# Tuning a nanobody against arsenate reductase

The target is arsenate reductase from Chitinophagaceae.

Target sequence: MITLLHINTCSKSRCALDFVQTSHQEFEIRDYIADPLNKAELQDLLEKLKAKPLDIIRKGALLFKEQYEGKVLSDAEWIEVLVEHPALLERPILIDGEVALVGRPPERIAAYLQTKG

Starting nanobody, numbered sequentially: QVQLVESGGGLVQAGGSLTLSCVASGRTAIIYALGWFRQAPGKEREFVAAIEWFGGSTNYADSVKGRFTISRDDAKNTVYLQMNSLKPEETAVYYCAAGQFEGKARSPERVHYWGQGTQVTVSS

All structures and binding effects here come from computation rather than measurement.

## CDR1 and CDR2 around the target's Arg108

Q: Is Y32H/R110E expected to enhance or reduce affinity?

A: It is expected to reduce it greatly. In the starting design, Tyr32 hydrogen-bonds to the backbone of target Val102 and rests against target Arg108, while Arg110 in CDR3 forms a salt bridge with target Asp55. Glutamate could repel that aspartate, but the variant has no reliable pose, and neither mutation can be blamed alone.

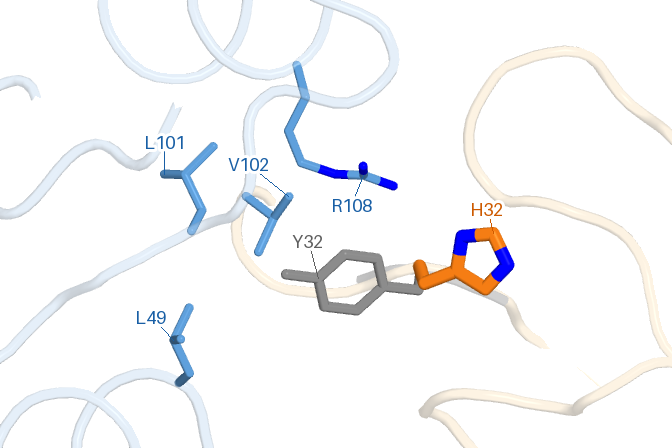
Y32H laid onto the earlier pose near target Leu49, Leu101, Val102 and Arg108, with the old side chain gray, the new one orange and target residues blue. Here and below, any dashes link polar atoms that lie close in one sampled model; the text follows the consensus of the predictions, so the two can differ.

Q: Does F54H improve, impair or maintain binding?

A: It likely impairs it severely. Phe54 in CDR2 lies against target Pro105, Arg108 and Ala111. With histidine, no dependable pose emerges, perhaps because a polar ring suits this largely nonpolar contact poorly.

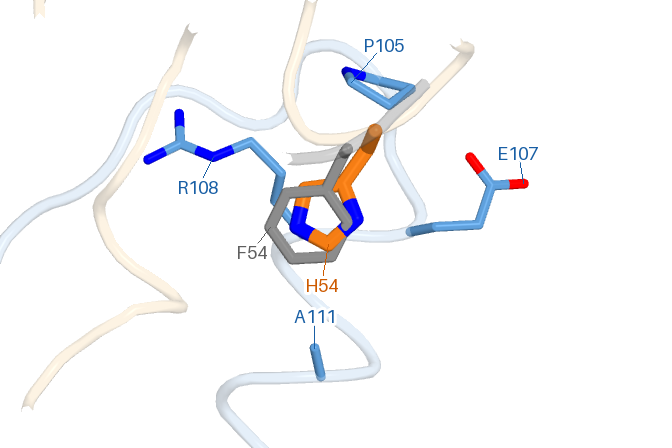
F54H beside target Pro105, Glu107, Arg108 and Ala111.

Q: How is binding affected by I30L?

A: Positively, in the prediction. Ile30 in CDR1 only grazes target Val99 and Leu101, whereas Leu30 meets target Tyr112 and hydrogen-bonds through its backbone to target Arg108. Moving the side chain's branch point may help the loop settle. This variant becomes the current lead.

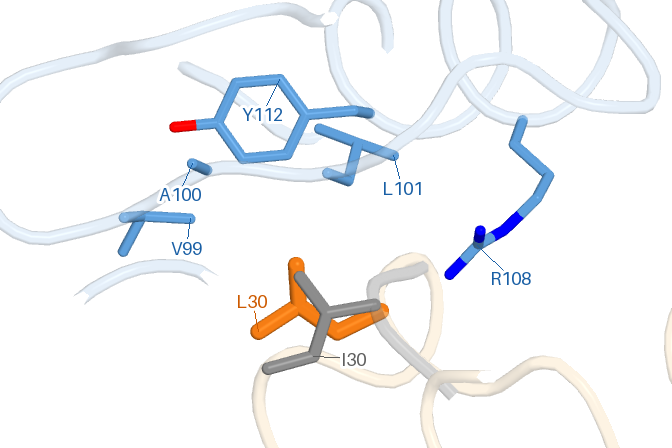
I30L among target Val99, Leu101, Arg108 and Tyr112.

Q: What's the verdict on I31Q/Q100E?

A: Unfavourable, with much weaker predicted binding. Binder Ile31 brushes target Arg108, and the backbone of Gln100 in CDR3 hydrogen-bonds to it. An acid near arginine might look attractive, but the variant cannot be placed with confidence, leaving the cause unresolved.

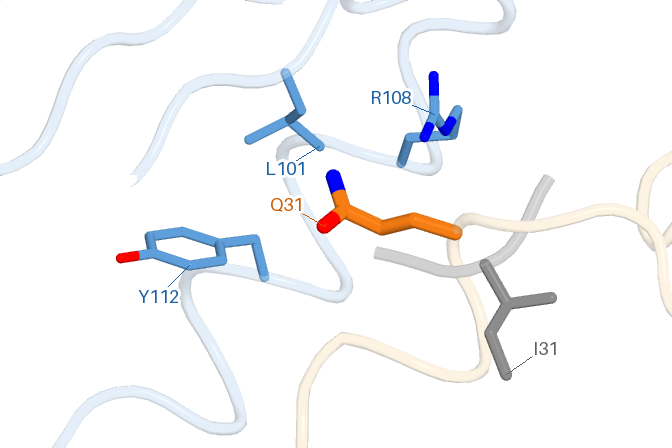
I31Q laid onto the earlier pose near target Leu101, Arg108 and Tyr112.

## CDR2, CDR3 and their neighbours

Q: How does binding shift, if at all, with F54I/F101N/K104F?

A: Predicted binding shifts upward. Ile54 keeps phenylalanine's contacts with target Pro105 and Arg108 but gives up Glu107 and Ala111. Where Phe101 leaned on target Ala51 and Val102, Asn101 hydrogen-bonds to the backbone of target Leu49 and Lys50, a role suited to its amide. Binder position 104 makes no lasting contact either way.

Elsewhere, binder Arg27 gains contact with target Val99 and binder Gln100 with target Lys50, while binder Ala29 leaves target Ala111. No single mutation can take the credit, and all three enter the current lead.

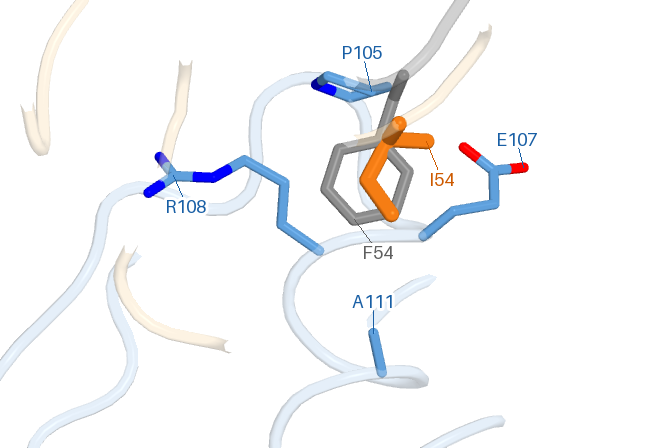
F54I beside target Pro105, Glu107, Arg108 and Ala111.

Q: Is I54Y/N101E expected to enhance or reduce affinity?

A: It is expected to reduce it sharply. Tyr54 adds contact with target Ala111, and binder Arg110 reaches target Lys52. Glu101 trades asparagine's hydrogen bonds for one to the backbone of target Val102, contacts with target Leu49, Ala51 and Val102, and a salt bridge with target Arg108. These gains don't explain the result, though partly burying a charge may cost more than they return.

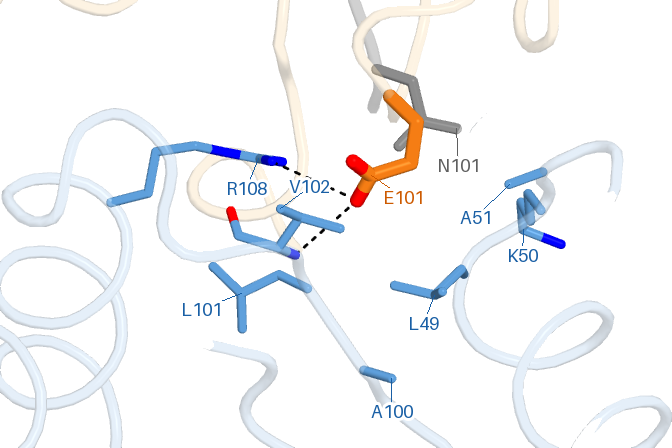
N101E among target Leu49, Lys50, Ala51, Val102 and Arg108.

Q: Does I31T/I54L improve, impair or maintain binding?

A: It likely impairs it greatly. Thr31, like isoleucine, hardly meets target Arg108. Leu54 keeps that arginine but exchanges target Pro105 for Glu107. The pose shifts, separating binder Ala29 from target Tyr112 and binder Gln100 from target Lys50, and breaking Asn101's bond to target Leu49. Either mutation could be behind the movement.

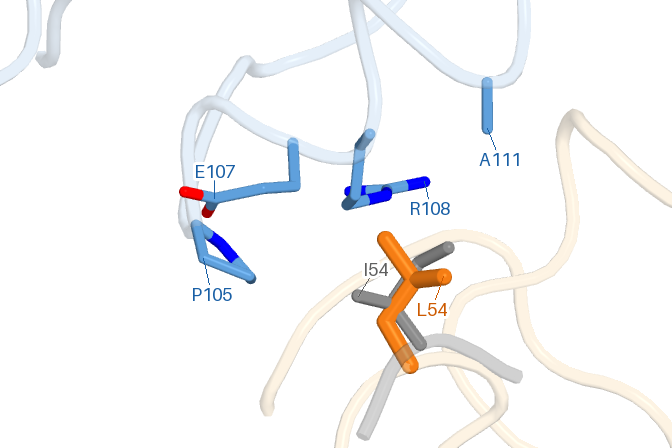
I54L beside target Pro105, Glu107, Arg108 and Ala111.

## CDR1 and the outer reaches of CDR3

Q: How is binding affected by R27L/A29L/R110E?

A: Very negatively, by prediction. In the current lead, Arg27 touches target Val99 and hydrogen-bonds to target Tyr112, which binder Ala29 also contacts. Leucine cannot form that bond, and Glu110 cannot pair with target Asp55. Both losses are plausible causes, but there is no trustworthy pose to inspect.

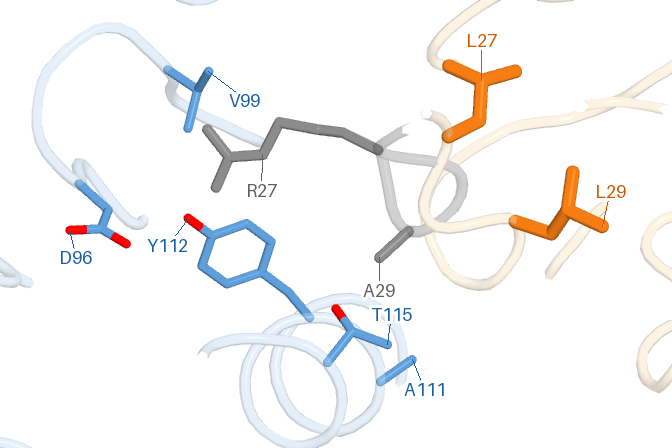
R27L/A29L laid onto the earlier pose near target Asp96, Val99, Ala111, Tyr112 and Thr115.

Q: What's the verdict on A105G?

A: Neutral, with predicted binding about the same. Neither alanine nor glycine at this CDR3 position keeps contact with the target, so the methyl group probably matters little. The current lead retains Ala105.

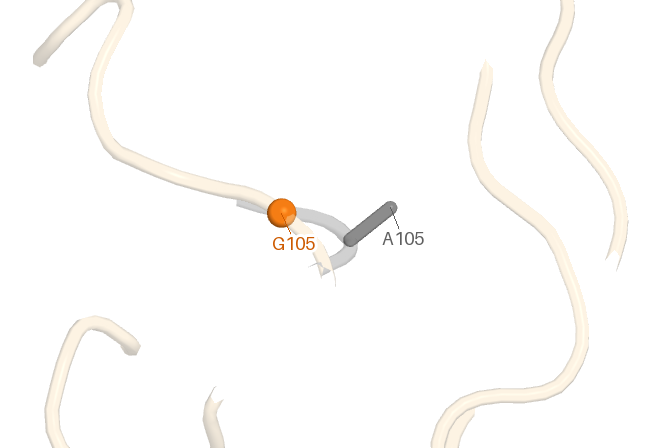
A105G, with no target residue close enough to draw.

Q: How does binding shift, if at all, with I31Y/Y32D?

A: It is predicted to shift far downward. In the current lead, Ile31 skims target Arg108 and Tyr32 lies against it. Aspartate offers an opposite charge but removes the ring's broad surface. With two mutations and no reliable pose, that explanation is tentative.

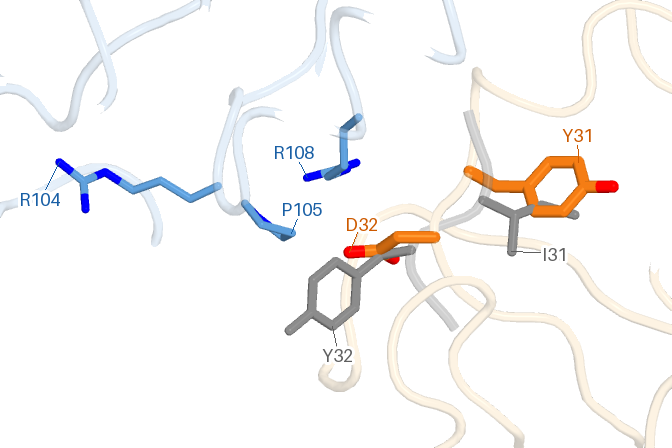
I31Y/Y32D near target Arg104, Pro105 and Arg108.

Q: Is Y32Q expected to enhance or reduce affinity?

A: It is expected to reduce it greatly. Replacing binder Tyr32 alone is enough to leave the pose uncertain. Aromatic rings stack well on arginine, and flexible glutamine probably cannot give target Arg108 the same support.

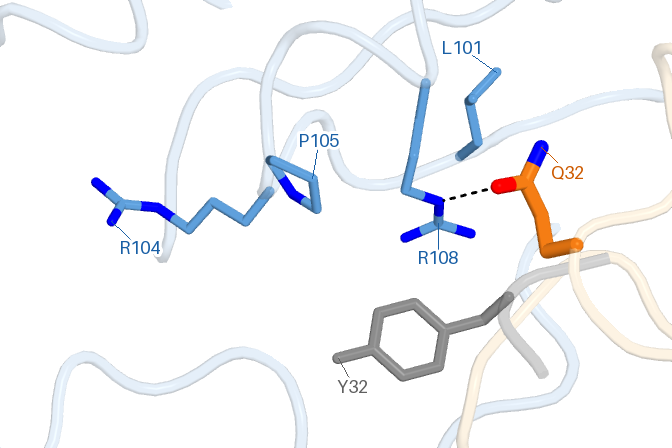
Y32Q near target Leu101, Arg104, Pro105 and Arg108.

Q: Does L30I improve, impair or maintain binding?

A: It likely maintains it. Ile30 loses leucine's contact with target Val99 but keeps target Tyr112 and the backbone hydrogen bond to target Arg108. Isoleucine lacked those two interactions in the starting design, so leucine's earlier advantage seems to depend on its surroundings. Leu30 stays.

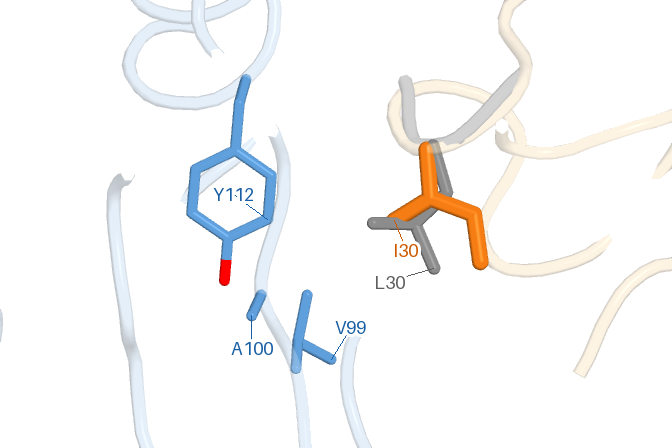
L30I near target Val99, Ala100 and Tyr112.

Q: How is binding affected by R27H/L30M/Y32W?

A: Negatively, with a large predicted loss. His27 gives up arginine's contacts with target Val99 and Tyr112. Met30 keeps target Tyr112 and the backbone bond to target Arg108, but also loses Val99. Trp32 still meets target Arg108, and binder Ile54 gains target Glu107. The lost CDR1 contacts may be responsible, though tryptophan's bulk cannot be excluded.

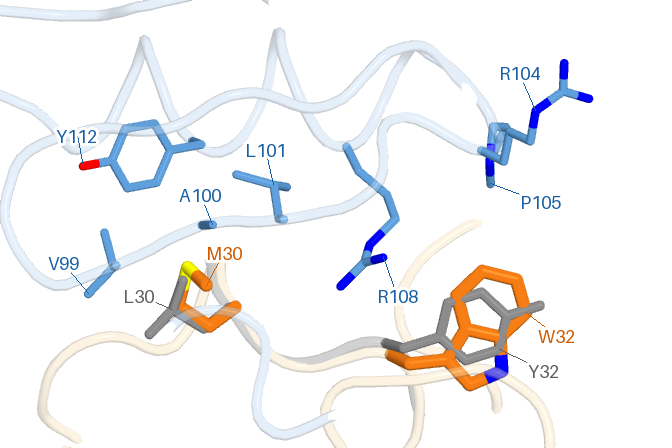
L30M/Y32W among target Val99, Leu101, Pro105, Arg108 and Tyr112.

Q: What's the verdict on R110K?

A: Neutral, with computed binding essentially unchanged. Lys110 preserves the salt bridge with target Asp55, suggesting that either positive side chain serves. The current lead keeps Arg110.

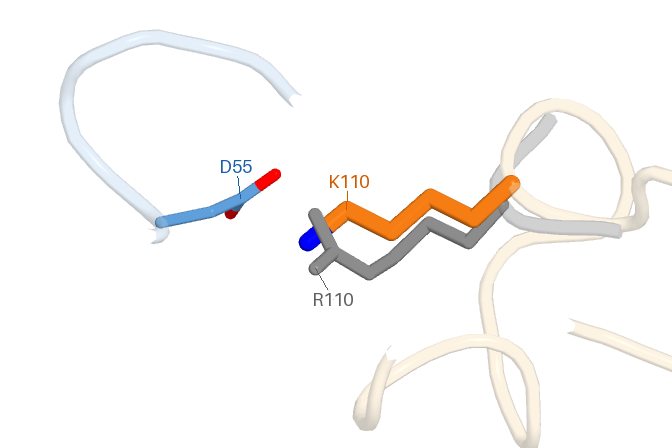
R110K beside target Asp55.

Q: How does binding shift, if at all, with L30K?

A: Modelled binding shifts steeply downward. Leu30 nestles against target Val99 and Tyr112, whereas the lysine variant finds no convincing pose. A site that accepts both leucine and isoleucine may be too nonpolar for a charge.

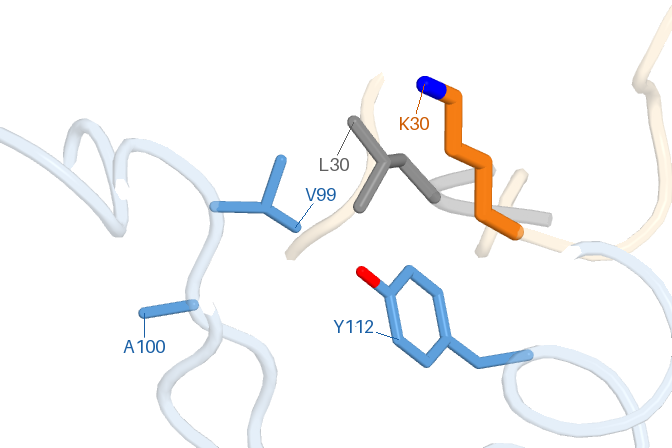
L30K near target Val99, Ala100 and Tyr112.

Q: Is A29V/Y113W expected to enhance or reduce affinity?

A: It is expected to enhance it. Ala29 touches only target Tyr112, while the larger Val29 also reaches Ala111 and Thr115 on the same helix. Binder Tyr113 grazes target Lys50, and Trp113 has no persistent contact.

Binder Ile54 gains target Glu107, and binder Gln100 trades contact with target Lys50 for a hydrogen bond to the backbone of target Ala100. Binder Arg27 and Leu30 both leave target Val99. Valine's fuller fit is a plausible reason for the gain, though it is not tested alone. Both mutations are kept.

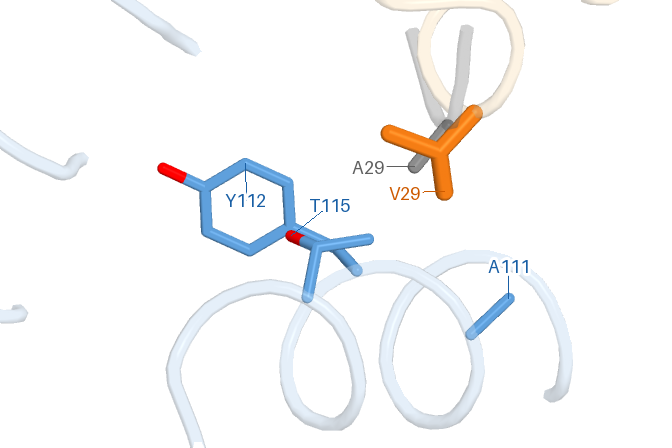
A29V beside target Ala111, Tyr112 and Thr115.

## The interface as a whole

The best design carries A29V/I30L/F54I/F101N/K104F/Y113W. It has a confidently modelled interface and is predicted to bind far better than the start.

Final sequence: QVQLVESGGGLVQAGGSLTLSCVASGRTVLIYALGWFRQAPGKEREFVAAIEWIGGSTNYADSVKGRFTISRDDAKNTVYLQMNSLKPEETAVYYCAAGQNEGFARSPERVHWWGQGTQVTVSS

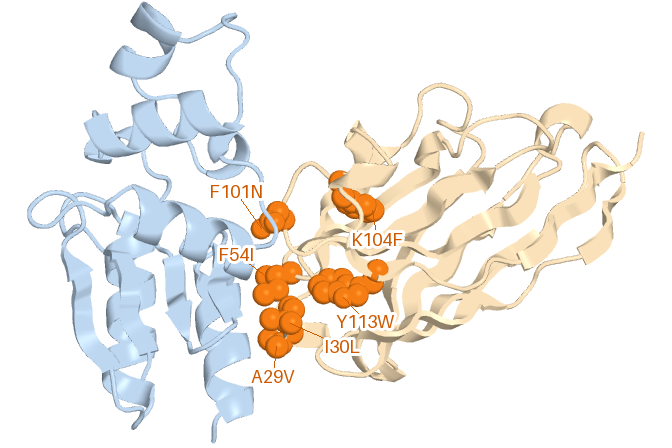
The final complex, with the target pale blue, the binder pale orange and side chains that differ from the start as orange spheres.

The predictions favour a binder that surrounds target Arg108 and covers the adjoining helix. That means a compact hydrophobic residue such as valine at binder position 29, leucine or isoleucine at 30, tyrosine at 32 and a nonpolar side chain at 54, where the best design has isoleucine. The backbones of binder Leu30 and Gln100 hydrogen-bond to that same arginine.

In CDR3, they favour polar partners: Gln100 for the backbone of target Ala100, Asn101 for that of target Leu49 and Lys50, His112 for target Lys50, and a positive charge at 110 for target Asp55.

They most clearly disfavour lysine at binder position 30, glutamine at 32 and histidine at 54. Acids at 32, 100, 101 or 110, replacements of Arg27 or Ile31, and leucine or tyrosine at 54 also warrant caution, although each appears only alongside other mutations.